Q: What chemical problem does this site on the Lsr2 protein pose?

A: It is a largely helical surface where alanines, leucines and valines lie among charged side chains. A binder has to cover the nonpolar parts while leaving the charges paired or exposed to water.

Q: The target sequence is: MSDPGDERELAEAVEALKAAEERVAAALRAFLARDPVTGRPVHGRIGRAADITGWGQQRVKETVTPELAERRRAQRDDGKEGRR

The starting design, a 77-residue minibinder, is: SLEGGTVAERMRRIITHATRMGDRLRNTANRAAAARANGGEDDDLPPGTRPSEPFIRTLAEIARDYYAIARRLRRSL

Modelled complex:
Amino acid sequence: MSDPGDERELAEAVEALKAAEERVAAALRAFLARDPVTGRPVHGRIGRAADITGWGQQRVKETVTPELAERRRAQRDDGKEGRR
Amino acid sequence: SLEGGTVAERMRRIITHATRMGDRLRNTANRAAAARANGGEDDDLPPGTRPSEPFIRTLAEIARDYYAIARRLRRSL
């Protein structure tokens, strides 16, 4: 049974989930801070971050490397294919 | 995966997801804290191989946020 109170609770939970995921992302960025010499995350930490979150490695990489996420969005928009 | 279905079905999926995330983050923080306590100094580890104490604390805090979401939704069901 659905009533207006349940819909409000659902919407608030969705917003709280977004906030919690943003906090996870911020923590991952700090944890995966790039080695200034190599410009890459410290070896092995991508896999550990994926294990911690249950996210796929692609999502972890895009979370901590915003320019990678932007390149993939641009490629998707240009080609209108990129699934599979 | 958290979209679609009735309001109740979506709430149940959020409860499951938030509980899982809470468990993952809490378990990771607990294992890291135990390893620091058993292994002594994390400063002796190669750079980047062990989470810092502030990072561990942050994971535990976020886990509590996820659990709070699940608890609140359970009361609505």

How should I read the comparisons?

A: All structures and binding outcomes here are predictions from a modeled interface, not measurements. Each mutant is built on the reference, the best design so far, and compared with it. The binder meets the target with two helices and the loop between them.

Q: What does R24F do in the binder's first helix?

A: Predicted binding is essentially unchanged. Arg24 rests against the target's Gly54, whereas the phenylalanine lies on neighboring Thr53, and the binder's Leu25 picks up target Val24. Trading a charge for a ring seems only to exchange contacts, and the starting design remains the reference.

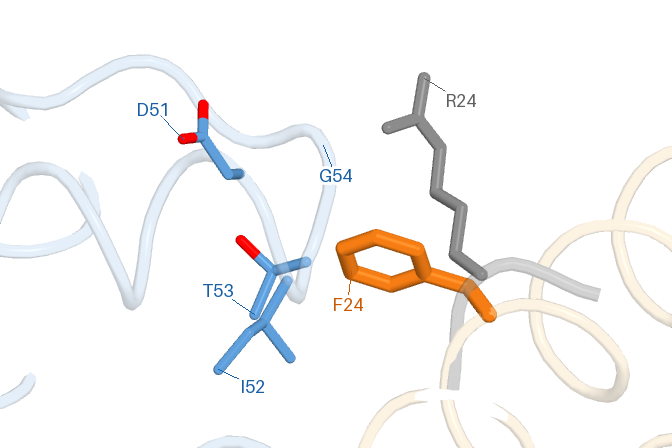
R24F near target Asp51, Ile52, Thr53 and Gly54, with the old side chain gray, the new one orange and target residues blue. These views use one predicted model apiece and draw its polar contacts as dashes; only those that persist from model to model count as bonds in the text.

Q: And M11Y/R72Y, one swap in each helix?

A: The pair scores level with the reference. Met11 touches the target's Asp6, Glu9 and Leu10; Tyr11 keeps Leu10 and hydrogen-bonds to Glu9. Tyr72 gives up arginine's salt bridges to target Glu9 and Glu12, instead touching the first and hydrogen-bonding to the second. New polar contacts, including a salt bridge from binder Arg10 to target Glu7, may offset the losses.

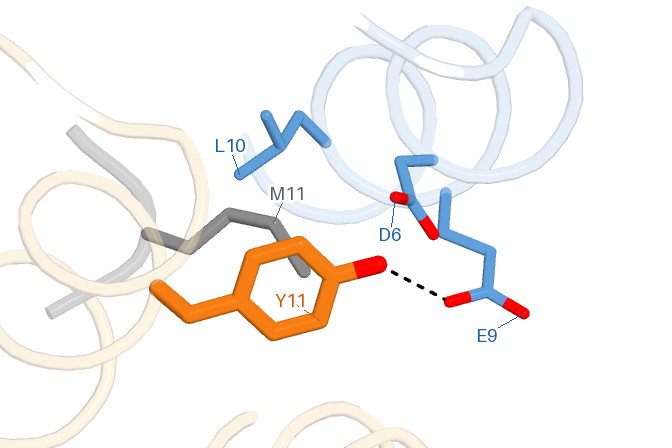
M11Y beside target Asp6, Glu9 and Leu10.

Q: How does M21L/I69M fare?

A: It underperforms in silico. In the first helix, Leu21 loses methionine's contact with target Thr53, and binder Arg24 leaves target Gly54. In the second, Met69 keeps isoleucine's contacts with target Ala16 and Leu17 and adds Ala13. The losses near Thr53 or the more flexible methionine could be responsible, but this pair cannot separate them.

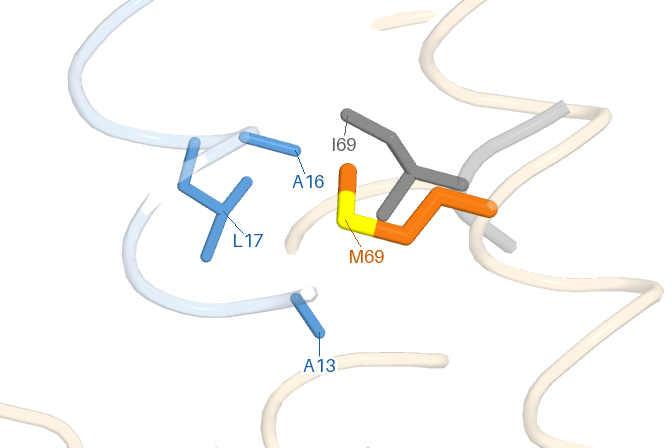
I69M with target Ala13, Ala16 and Leu17.

Q: What about shortening a first-helix side chain with I14A?

A: The predicted effect is neutral. Ile14 covers the target's Ala13 and Leu17, while alanine only grazes Leu17. The binder's Ile69 now reaches Ala13, which may compensate by keeping that nonpolar patch covered.

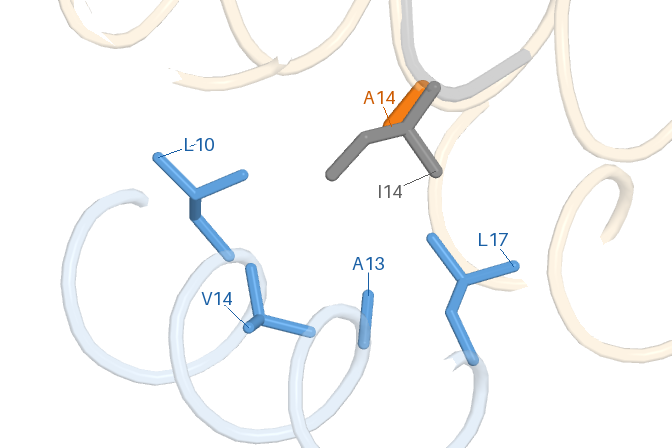
I14A with target Leu10, Ala13, Val14 and Leu17.

Q: What happens with A18V/L25A, both in the first helix?

A: Predicted binding is far weaker, and the mutant has no reliable docked position. In the reference, Ala18 just brushes target Leu17, and Leu25 just brushes target Val24 and Ile52. Such light contacts hardly explain the drop. A branched valine might crowd the helices, or removing leucine might hollow out the binder's core.

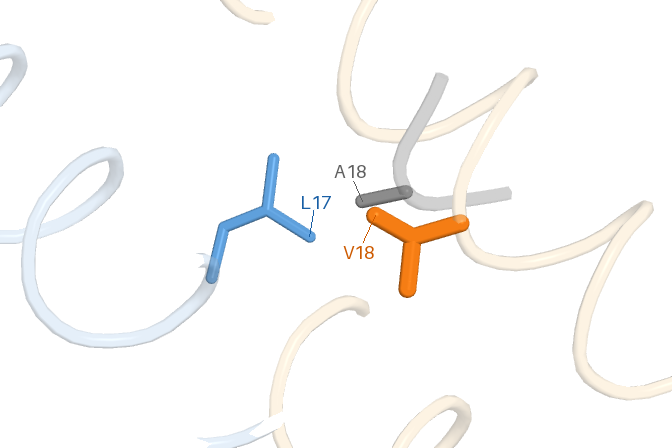
A18V next to target Leu17.

Q: And H17W/R24T, along the same helix?

A: It scores neither above nor below the reference. Trp17 lies on the target's Leu17, as histidine does, so the larger ring finds no new partner. Thr24 moves the contact from target Gly54 to Thr53, as phenylalanine does. Position 24 appears to accept quite different side chains.

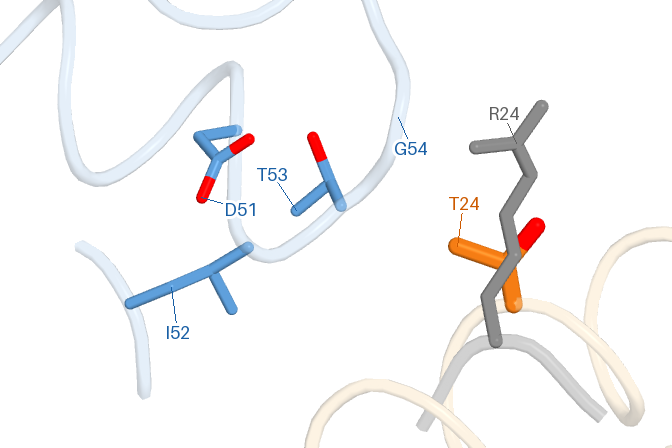
R24T with target Asp51, Ile52, Thr53 and Gly54.

Q: What comes of F55T/R72S in the second helix?

A: Predicted binding holds about steady. Thr55 loses phenylalanine's packing against target Ala27 and Phe31, and Ser72 forms neither salt bridge, merely skimming target Glu9. The binder's Tyr66 gains target Val24, but the contacts do not really explain why so much can be lost so cheaply.

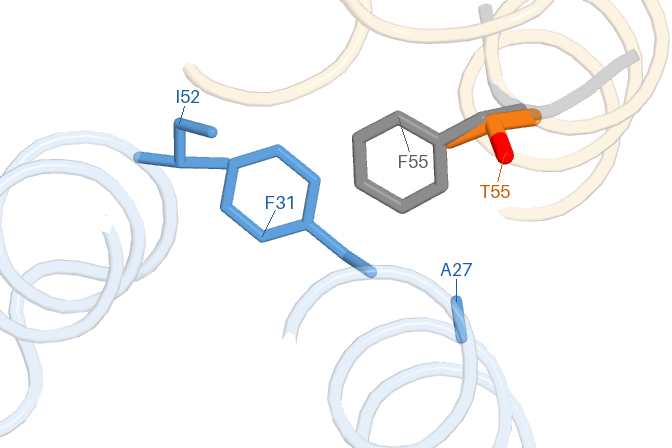
F55T with target Ala27, Phe31 and Ile52.

Q: What does M21L do alone?

A: It performs much like the reference in silico. The binder again loses target Thr53 and Gly54, while its Ile62 gains target Ala20 and its Ile69 gains Ala13. The drop with M21L/I69M therefore probably comes from Met69 or from the combination.

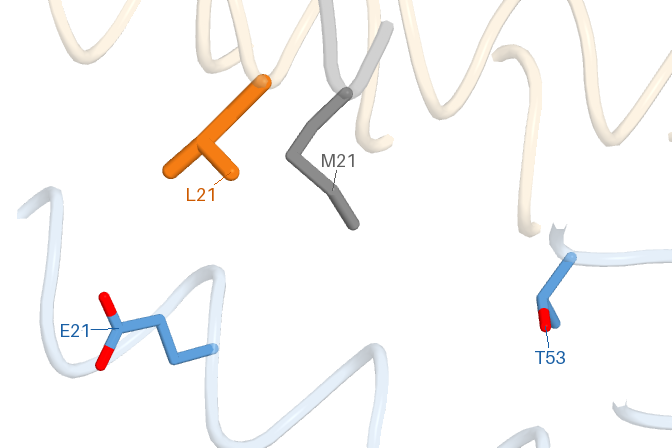
M21L near target Glu21 and Thr53.

Q: How about A18L/F55L, a leucine in each helix?

A: The predicted effect is strongly negative. No dependable complex emerges to compare with Ala18's light touch on target Leu17 or Phe55's packing on target Ala27 and Phe31. Since position 55 tolerates threonine in another mutant, suspicion falls on enlarging Ala18, though that swap is not isolated.

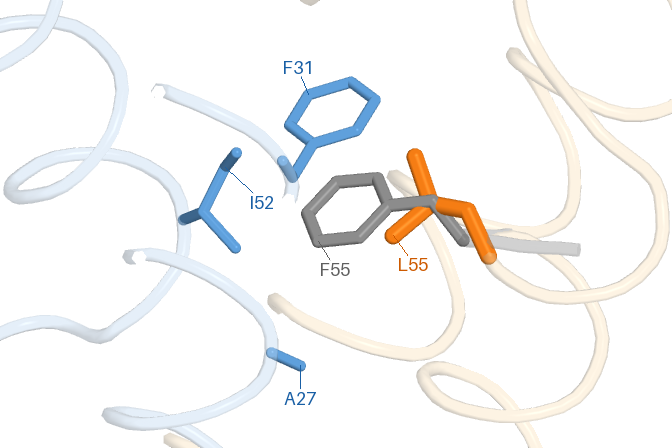
F55L with target Ala27, Phe31 and Ile52.

Q: And A18D/Y66P?

A: This mutant scores far below the reference, with no trustworthy placement on the target. Aspartate puts a charge where Ala18 sits close to the target's nonpolar Leu17. Proline removes the Tyr66 ring from target Leu17 and Ala20, and can break the second helix. Either could suffice. Valine, leucine and aspartate at 18 all accompany large drops, which suggests a tight space, but each comes with another swap.

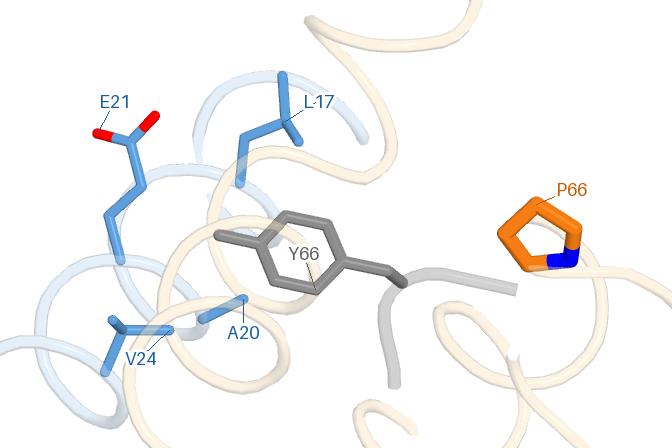
Y66P, laid onto the earlier design's pose, with target Leu17, Ala20, Glu21 and Val24.

Q: What is the result of I62A in the second helix?

A: There is no appreciable predicted effect. Ile62 sits against the target's Arg23 and Val24, which alanine scarcely reaches. The binder's Thr58 gains target Ala27, while its Gly48 loses a backbone hydrogen bond to target Arg45. The isoleucine's bulk appears dispensable here.

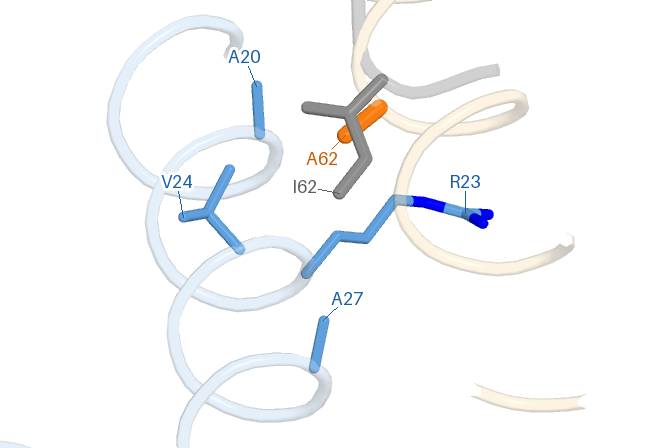
I62A with target Ala20, Arg23, Val24 and Ala27.

Q: And D65E, one turn farther along?

A: The two designs score about alike. Glutamate keeps aspartate's salt bridge to target Arg23, and its longer chain also rests against that arginine. Binder His17 gains a hydrogen bond to target Glu21 as binder Ile14 leaves target Leu17. Either acid seems to serve, and the reference is still the starting design.

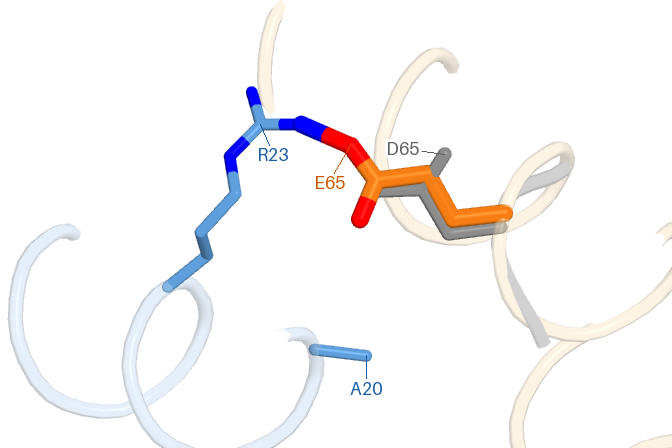
D65E with target Ala20 and Arg23.

Q: What does L45I do in the binder's loop?

A: Predicted binding is stronger, and this mutant becomes the reference. Leu45 has no lasting contact with the target, but isoleucine settles against target Arg48, whose side chain has a nonpolar stretch suited to packing. Binder Thr49 also gains target Gly44. Branching close to the backbone may steady the loop against this surface.

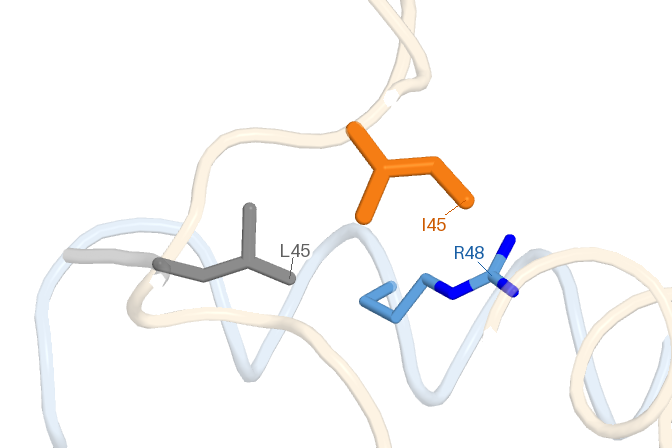
L45I beside target Arg48, with the old binder laid onto the new pose.

Q: How does E53P/L73N, at opposite ends of the second helix, compare?

A: It outperforms the L45I reference in silico, so both swaps carry forward. Neither Glu53 nor Pro53 holds a target contact. Leu73 rests on target Ala13, whereas asparagine only skims Ala13 and Glu9. The first helix changes its grip: Met11 and Ile14 gain target Ala13, and Ile14 gains Val14. Contacts with target Ser2 and Asp6 recede, and binder Arg72 loses its bridge to Glu9.

Proline may stiffen the start of its helix, or asparagine may make room for the first helix to pack. Neither can take the credit alone.

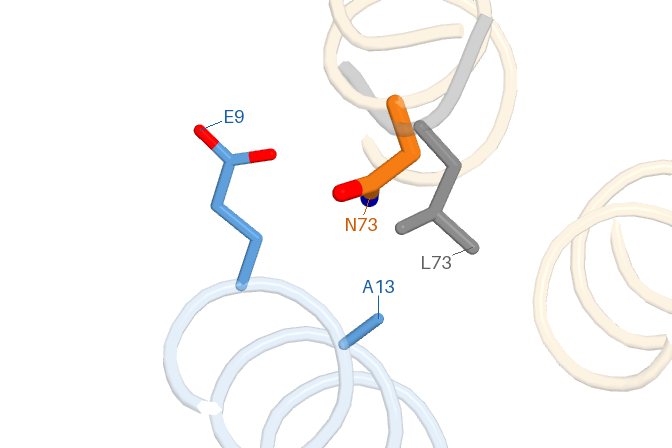
L73N with target Glu9 and Ala13.

Q: What about G40D in the loop?

A: Predicted binding stays roughly where it is. Neither glycine nor aspartate makes a persistent target contact, so the added charge probably just faces water. The swap is not kept.

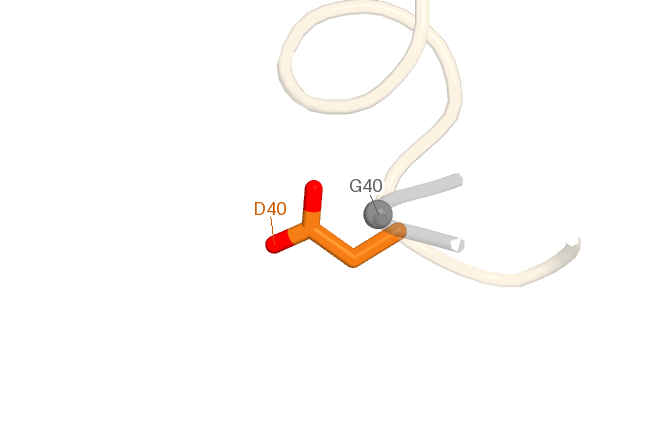
G40D, with no target residue close enough to draw.

Q: And I69L in the second helix?

A: It scores on a par with the reference. Leucine keeps isoleucine's contacts with target Ala16 and Leu17 and adds Ala13, while binder Arg72 loses its salt bridge to target Glu12. Either isomer seems to suit this nonpolar patch, and Ile69 stays.

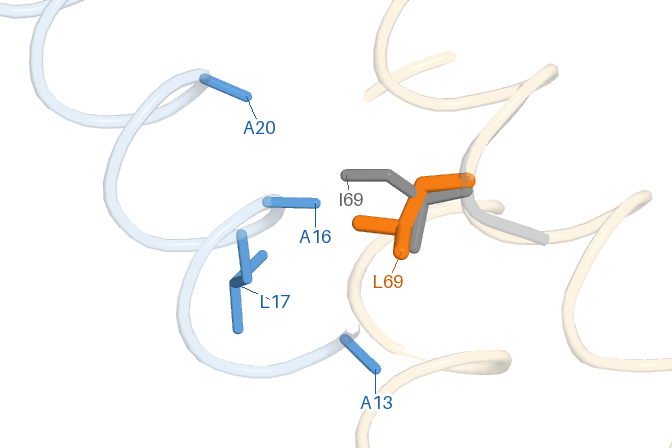
I69L with target Ala13, Ala16, Leu17 and Ala20.

Q: Does D42E in the loop change anything?

A: The predicted effect is negligible. Neither acid engages the target steadily, although target Arg48 is nearby. An extra methylene does not produce a salt bridge, so the reference is unchanged.

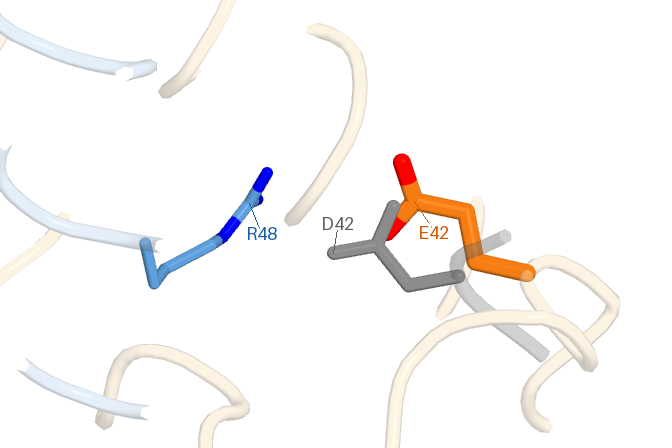
D42E near target Arg48.

Q: What happens with I45V/Y66N, in the loop and second helix?

A: Predicted binding is much weaker. The shorter Val45 hardly reaches target Arg48, and Asn66 loses all of tyrosine's packing on target Leu17, Ala20 and Val24. The binder shifts, with its Val7 leaving target Leu10 and its Ile14 leaving Val14 and Leu17. Replacing a broad ring with a small polar group plausibly unseats the helices, though the loop swap may contribute.

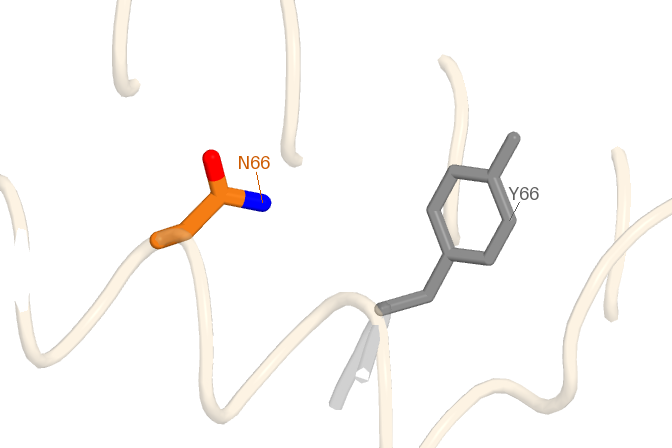
Y66N, with the old binder laid onto the new pose and no target residue close enough to draw.

Q: Which design is best overall?

A: L45I/E53P/L73N, which scores far above the start and has a confidently predicted interface. Its sequence is: SLEGGTVAERMRRIITHATRMGDRLRNTANRAAAARANGGEDDDIPPGTRPSPPFIRTLAEIARDYYAIARRNRRSL

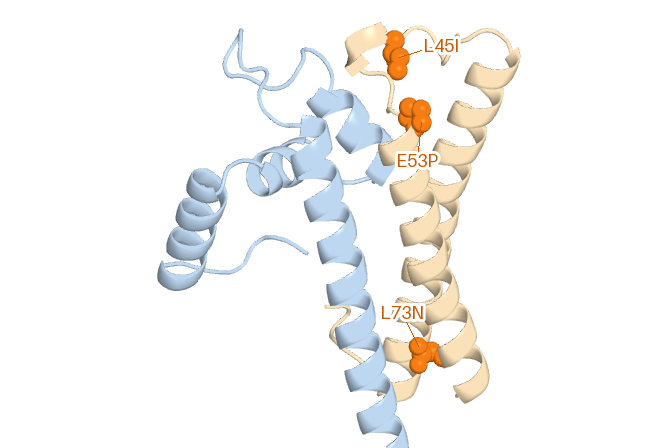
The whole final complex, with the target pale blue, the binder pale orange and side chains that differ from the start as orange spheres.

Q: What does this target want from a binder?

A: The predictions favor nonpolar cover for the target's stripe from Leu10 through Leu17 to Val24. The binder supplies it with Val7, Met11 and Ile14 on one helix, and Ile62, Tyr66 and Ile69 on the other. A large ring at 66 looks important, although it is only changed in pairs. Isoleucine or leucine serves at 69, while 14 and 62 each tolerate alanine.

The clearest single predicted gain is isoleucine at loop position 45, against target Arg48. Pro53 and Asn73 are favored as a pair. Along the edge, binder acids at 61 and 65 meet target Arg23, and binder Arg72 meets target Glu12, though that bridge appears expendable.

The predictions argue for caution with anything larger or charged at binder position 18, with proline or a small polar residue at 66, and with combining Leu21 and Met69. Adding or lengthening an acid at loop position 40 or 42, where it finds no partner, brings no predicted benefit.